Designing a Helical Minibinder for MraZ

A binding site that mixes hydrophobic and charged side chains poses two problems at once: a binder must fit the nonpolar surface closely enough to exclude water, and it must leave the nearby charges either solvated or suitably paired. The transcriptional regulator MraZ, from Bacillota, presents such a site. The starting design is a helical minibinder of 64 residues.

Target sequence: MLGRYDHTIDAKGRIIIPAKYREQMGDKFYVTRGLDECLFVYAPDEWEKFENHIKELPIGSKEARKINRFFFVGATDDEVDRQGRIMIPAHLREYAHLEKNVILAGVGNHLEIWDPATYDAKNNFDDIEDIAESMEGFSF

Starting binder sequence: GLIEELRRIVRESRSPREIFRRVVRRMGSLEEALKALFMLAALYAADGDRRVSRLLYRIYQAAS

Modelled complex:
Amino acid sequence: MLGRYDHTIDAKGRIIIPAKYREQMGDKFYVTRGLDECLFVYAPDEWEKFENHIKELPIGSKEARKINRFFFVGATDDEVDRQGRIMIPAHLREYAHLEKNVILAGVGNHLEIWDPATYDAKNNFDDIEDIAESMEGFSF
Amino acid sequence: GLIEELRRIVRESRSPREIFRRVVRRMGSLEEALKALFMLAALYAADGDRRVSRLLYRIYQAAS
Repeated sequence: MLGRYDHTIDAKGRIIIPAKYREQMGDKFYVTRGLDECLFVYAPDEWEKFENHIKELPIGSKEARKINRFFFVGATDDEVDRQGRIMIPAHLREYAHLEKNVILAGVGNHLEIWDPATYDAKNNFDDIEDIAESMEGFSF
Repeated sequence: GLIEELRRIVRESRSPREIFRRVVRRMGSLEEALKALFMLAALYAADGDRRVSRLLYRIYQAAS
């Protein structure tokens, strides 16, 4: 999934999933906390791969419990309604600072939902230059 | 153990470049370092350390 769409969340917390993405991903979606103050949105087959990735992390049971609570306890699933919308529960909207205006971004194997100001700050961080410099120090 | 060592790398390093290099060295391969970076980002996020989590996740994405 690629691309960016500017959308709104309605008063009930629903967002349209563009037809382009529904054609690729189907009509059922899982939503969880993202790692960068956004939400991660997965089709069912990609959600299973994500779950397996978490299970394979080289961590002890204490850390596993923290990560599982972060991603899975607050996760929700929904099918699109007749208008192609899914419900984003309040606790996920609060986590990602989502208000009326949102960005829906396709990032390969999943979608992300962003607050526009947070999204713009991510693209303007000087950290990208530091990260690029760190890659120059390794022969891969 | 390993988590404590990795958290120490994050606290003591002065740049994203140093974090990446030390995690690769500690883990022994790029593949294992990426797993470790994702895990650290998730642990810091779960602890509420959003800035550190964001930095680690960006290192993970840039190296992926």

Every structure and outcome here comes from computed predictions of the interface, and no affinity is measured.

In the starting model, binder helix 3 lies against a largely hydrophobic surface that includes target Phe50, Ile54, Leu57, Ile67 and Phe71. Helix 4 reaches target Asp36 and Glu37, while helix 2 meets the target's C-terminal region. Each mutant is made from, and compared with, the best design so far, called the reference. Only substitutions in a mutant that improves on the reference are carried forward.

The first mutant, Phe38Leu, replaces a helix 3 ring that rests against target Leu35, Phe50, His53, Ile54 and Phe71. It is predicted to bind more weakly. Of these partners, leucine keeps only Phe50, probably because it is too small to span the space that the ring fills.

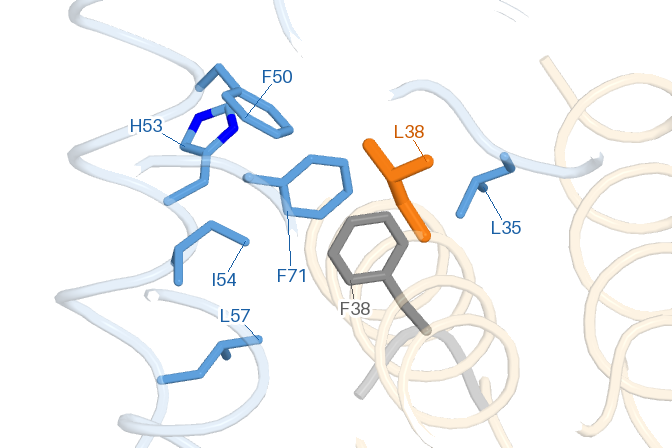
Phe38Leu, with the old side chain in gray, the new one in orange, and target residues including Phe50, Ile54 and Phe71 in blue. Here and below, any dashes link polar atoms that lie close in one sampled model; the text goes by what most predictions agree on, which may be fewer bonds.

Ala62Leu enlarges a helix 4 residue that just grazes target Ile131. Predicted affinity is essentially unchanged. The leucine lies against target Ile131 and Met135, but extra hydrophobic contact here apparently adds little.

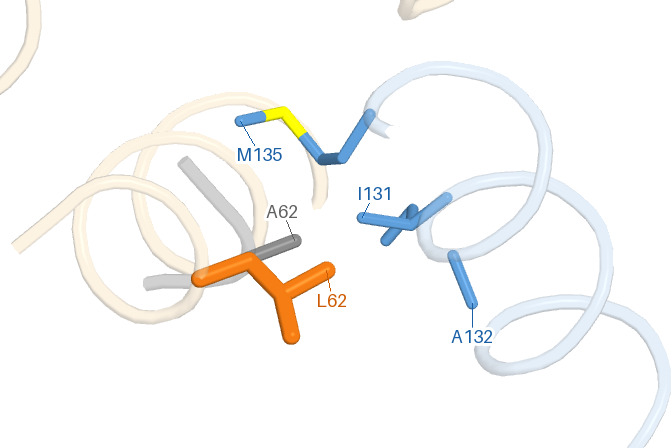
Ala62Leu beside target Ile131, Ala132 and Met135.

Phe38Ser puts a small polar group in place of the ring lying among target Leu35, Phe50, His53, Ile54 and Phe71. Predicted affinity falls sharply, and the binder can no longer be placed reliably on the target. Serine fares worse than leucine, suggesting that the penalty grows as hydrophobic bulk is removed.

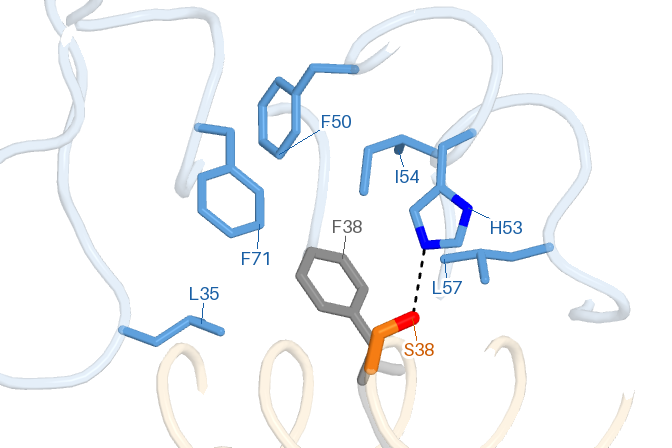
Phe38Ser amid target Leu35, Phe50, Ile54 and Phe71.

Asp47Tyr replaces a helix 3 carboxylate that forms a salt bridge with target Lys66. The mutant is predicted to bind about as well as the reference. Tyrosine leans against the same lysine and the binder shifts: its Pro16 meets target Ile128 and its Met39 meets target Pro58, while its Ala46 leaves target Phe70. The gains and losses may cancel.

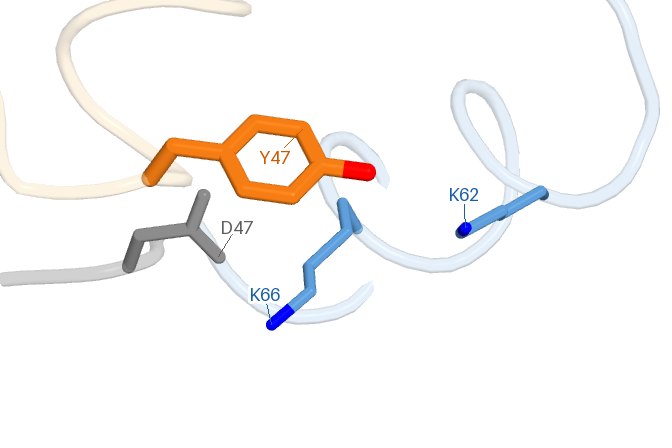
Asp47Tyr near target Lys62 and Lys66.

Arg58Asn shortens a helix 4 side chain that hydrogen-bonds to the backbone of target Lys122. Predicted affinity holds steady. Asparagine contacts target Ile131 instead, so either the hydrogen bond is worth little or the new contact offsets its loss.

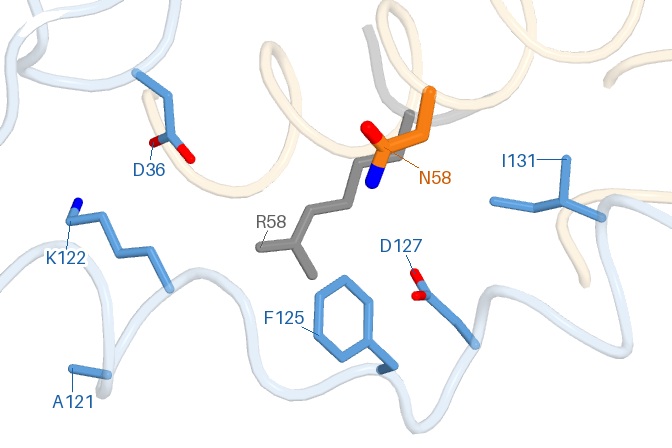
Arg58Asn with target Lys122, Asp127 and Ile131.

Glu32Arg reverses the charge at a helix 3 position that has no consistent partner on the target. The predicted effect is negligible. Arginine finds no lasting partner either, which probably explains the indifference.

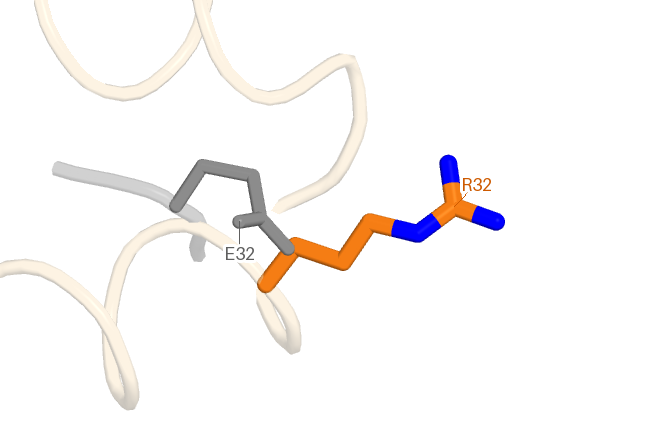
Glu32Arg, with no target residue near enough to be shown.

Ala42Leu enlarges a helix 3 side chain that sits against target Ile67 and Phe71. The substitution is predicted to weaken binding. Leucine additionally reaches target Leu35 and Ile54, but binder Phe38 loses target Leu35, binder Ala45 loses target Phe70, and binder Arg58 loses its hydrogen bond to target Lys122. The larger residue seems to gain its contacts by disturbing the fit elsewhere.

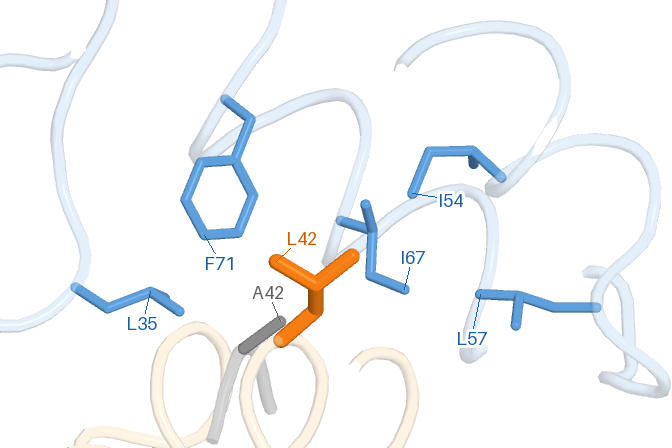
Ala42Leu among target Leu35, Ile54, Ile67 and Phe71.

Ser53Glu lengthens a helix 4 residue that only brushes target Leu35. Predicted affinity rises, and this mutant becomes the reference. Glutamate lies along target Leu35 and hydrogen-bonds to the backbone of target Asp36, although binder Arg54 no longer packs against that aspartate. A backbone amide is a good donor to a carboxylate, and the new interactions apparently outweigh any repulsion from the acidic side chain nearby.

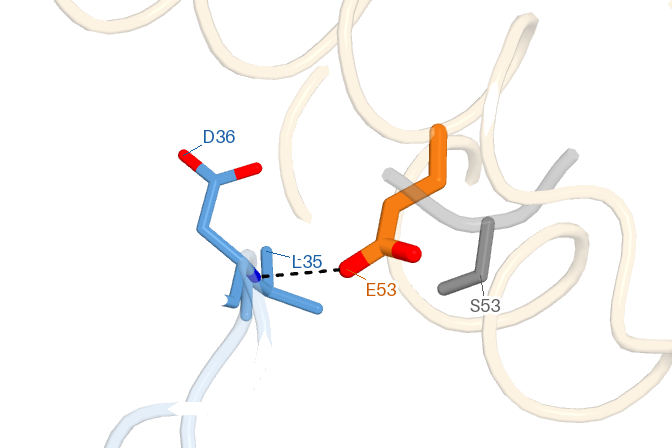
Ser53Glu next to target Leu35 and Asp36.

Arg50His changes a helix 4 residue that rests on target Glu37. This mutant is predicted to bind far more weakly, and no dependable model of the complex emerges. Histidine is shorter than arginine and mostly neutral, so it probably complements this acidic loop region poorly.

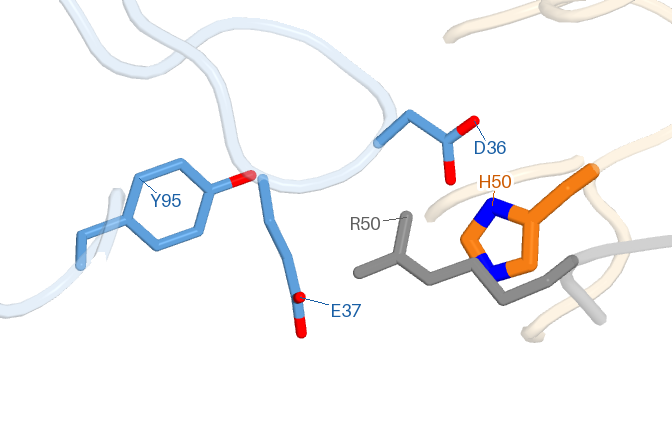
Arg50His near target Asp36, Glu37 and Tyr95.

Pro16Tyr/Lys35His/Arg50His/Leu55Val alters three helices at once. In the reference, binder Pro16 has no regular partner, Lys35 lies against target His53, Arg50 against target Glu37, and Leu55 skims target Ile131. Predicted affinity drops steeply, leaving the binding geometry uncertain. Arg50His alone causes a similar loss, so the other substitutions cannot be judged from this result.

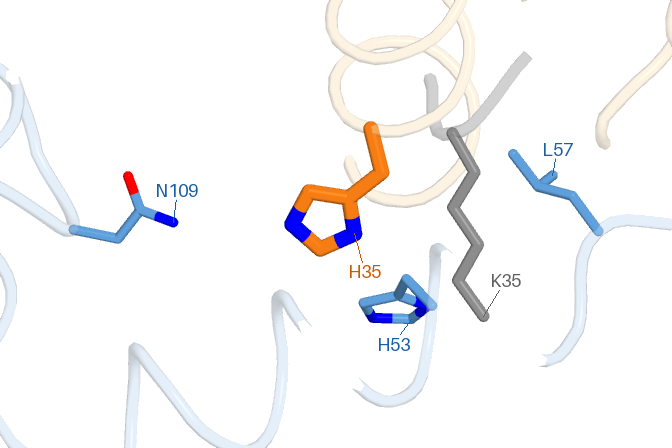
The Lys35His substitution with target His53, Leu57 and Asn109.

Leu43Lys introduces a charge where helix 3 contacts target Glu63 and Ile67. It is predicted to weaken binding greatly, and the binder has no trustworthy placement. Although lysine might pair with the glutamate, it plausibly covers the isoleucine less well and brings a positive charge close to target Lys66.

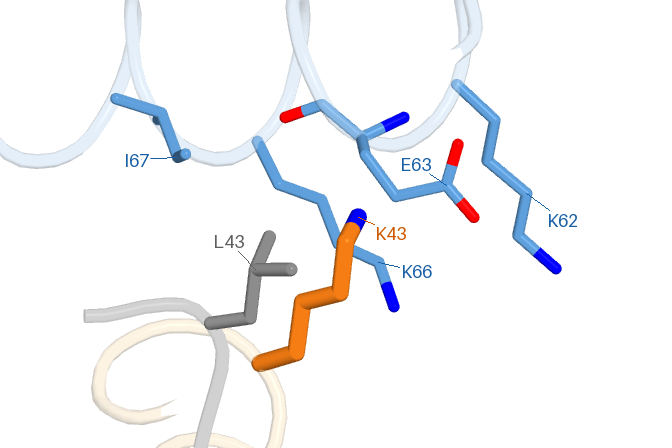
Leu43Lys overlaid on the reference pose, near target Glu63, Lys66 and Ile67.

Pro16Tyr, now on its own, changes a helix 2 residue with no persistent target contact. Predicted affinity stays about the same. The ring reaches target Ile131, but as with Ala62Leu, added contact there brings no evident benefit.

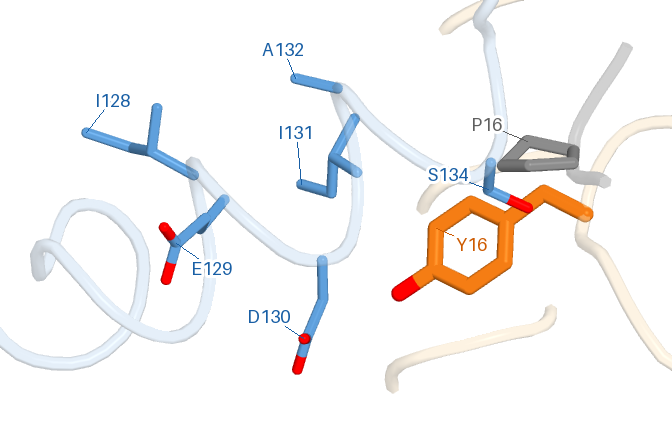
Pro16Tyr beside target Ile128, Ile131 and Ser134.

Lys35Leu removes the charge from the helix 3 residue lying against target His53. The mutant is predicted to bind much more weakly, with no well-defined position on the target. The lysine's reach or charge may matter in this sequence, but its contact with the histidine does not explain so large a loss.

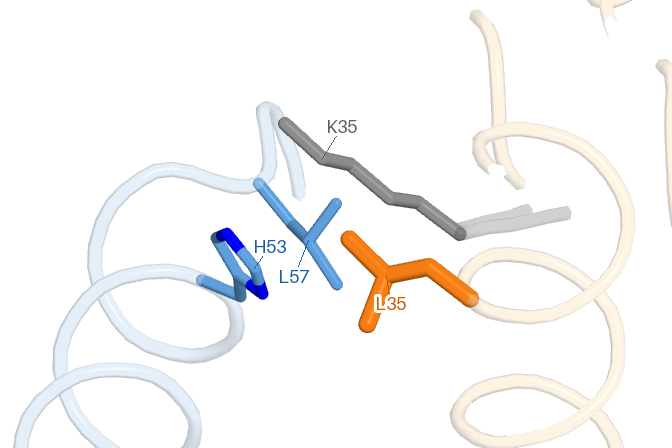
Lys35Leu facing target His53 and Leu57.

Met39Val shortens a helix 3 side chain that touches target Leu57 and Ile59. Predicted affinity rises substantially, and the reference now carries Met39Val/Ser53Glu. Valine keeps target Leu57 and trades Ile59 for Ile67. Elsewhere, binder Lys35 gains target Leu57, binder Leu43 gains target Lys66, and binder Ala62 gains target Ile131. The compact side chain probably lets the binder settle closer to the surface.

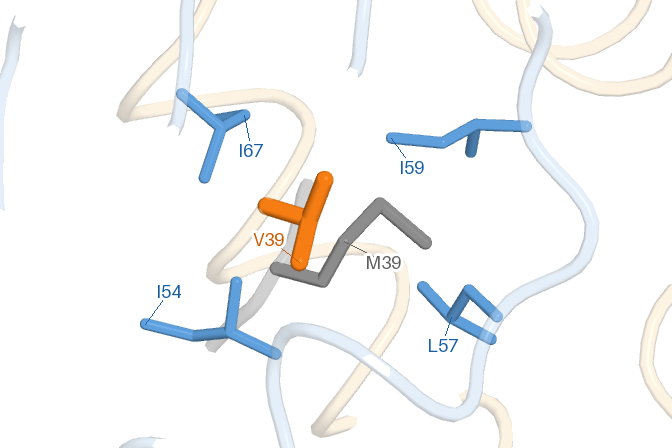
Met39Val among target Ile54, Leu57, Ile59 and Ile67.

Lys35Leu is next made in this new reference, where the lysine contacts target His53 and Leu57 and forms a salt bridge with target Glu56. Again predicted affinity falls sharply, and the complex cannot be modelled with confidence. Losing the salt bridge may contribute, although the earlier loss occurs without one to break.

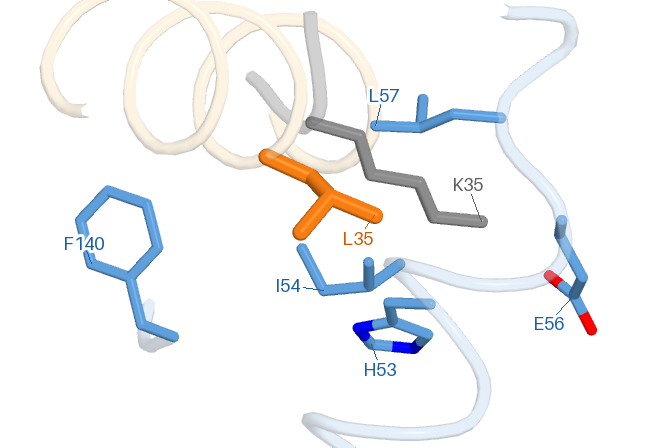
Lys35Leu with target His53, Glu56 and Leu57.

Pro16Ser/Val24Glu/Ala46Trp/Arg54Ile changes widely separated positions. Binder Pro16 grazes target Ser134, Val24 contacts target Phe138, Ala46 contacts target Phe70, and Arg54 forms a salt bridge with target Asp127. The combination is predicted to weaken binding severely and yields no reliable complex. A charge against a phenyl ring, crowding by tryptophan and a lost ion pair are all possible causes, but none is isolated.

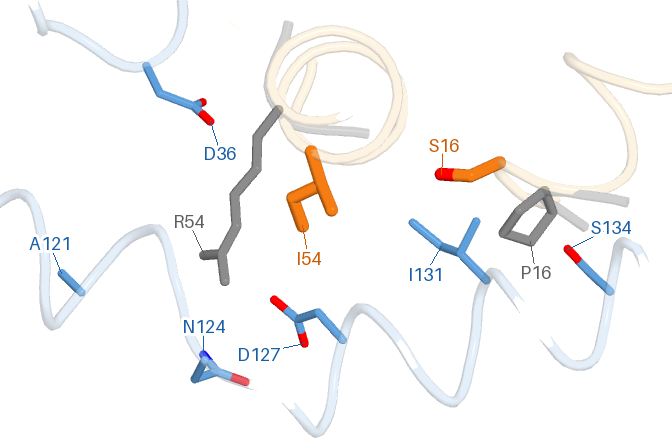
Arg54Ile and Pro16Ser overlaid on the reference pose, with target Asp36, Asp127 and Ser134.

Met27Leu alters a helix 2 residue in glancing contact with target Leu57. The mutant is predicted to bind more weakly. Leucine makes no sustained contact with the target, but so slight a change at the interface does not clearly account for the result.

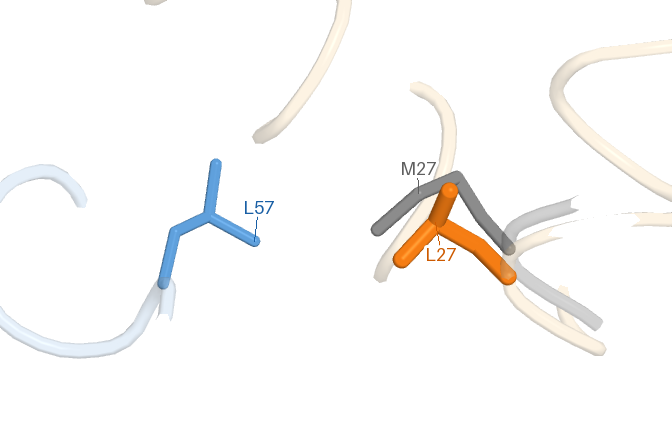
Met27Leu near target Leu57.

Pro16Arg/Glu32Arg/Lys35Leu/Val52Ala redistributes the binder's charges. Beforehand, Pro16 brushes target Ser134, Glu32 sits near the like charge of target Glu56, Lys35 pairs with that glutamate while touching target His53 and Leu57, and Val52 has no stable target contact. This mutant is predicted to bind more tightly and becomes the reference. Binder Arg16 forms a salt bridge with target Asp127, Arg32 lightly touches target Pro58, binder Leu35 keeps target His53 and Leu57, and Ala52 stays off the interface.

Lys35Leu, twice damaging alone, is therefore tolerated in this company. One interpretation is that the lysine offsets repulsion between binder Glu32 and target Glu56, and becomes dispensable once Glu32 is replaced. The new salt bridge may also help, and no single substitution can be given the credit.

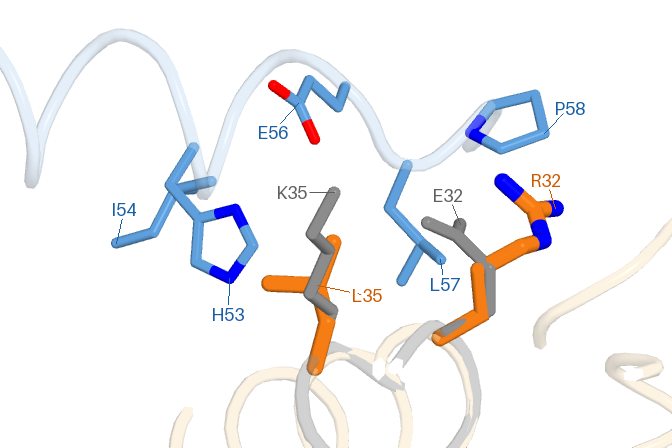
Lys35Leu and Glu32Arg with target His53, Glu56, Leu57 and Pro58.

Phe20Leu removes a helix 2 ring that lies against target Phe138. Predicted affinity is little changed, so the reference stands. Leucine has no enduring target contact, and binder Arg58 loses its packing and salt bridge with target Asp127. These interactions seem to contribute little here.

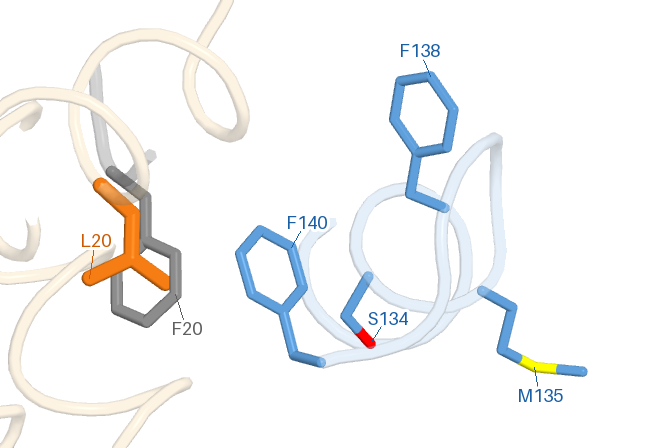
Phe20Leu near target Met135, Phe138 and Phe140.

The best design overall is Pro16Arg/Glu32Arg/Lys35Leu/Met39Val/Val52Ala/Ser53Glu. It is predicted to bind far more tightly than the starting design, and its interface is modelled with confidence.

Final binder sequence: GLIEELRRIVRESRSRREIFRRVVRRMGSLERALLALFVLAALYAADGDRRAERLLYRIYQAAS

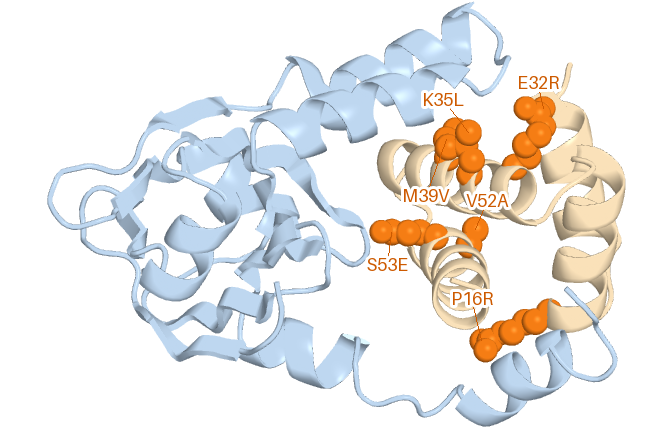
The whole final complex, with the target in pale blue, the binder in pale orange, and side chains that differ from the start as orange spheres.

Against this site, the predictions favor a binder whose helix 3 presents hydrophobic side chains of closely matched size. Position 38 does best with a large aromatic ring among target Phe50, Ile54 and Phe71, position 39 with a compact valine against target Leu57 and Ile67, position 42 with a small alanine, and position 43 with a nonpolar leucine. On helix 4, they favor arginine at position 50 for target Glu37 and glutamate at position 53 for the backbone of target Asp36. Position 35 covers target His53 and Leu57 as lysine, or as leucine when accompanied by arginines at 16 and 32 and alanine at 52, the combination with the higher predicted affinity.

The predictions argue against shrinking binder Phe38, enlarging Ala42, putting lysine at 43 or histidine at 50, exchanging Met27 for leucine, and making Lys35Leu in isolation. Extra hydrophobic bulk near target Ile131 earns little. What they reward is a close fit along the central hydrophobic surface, with the surrounding charges considered as a group.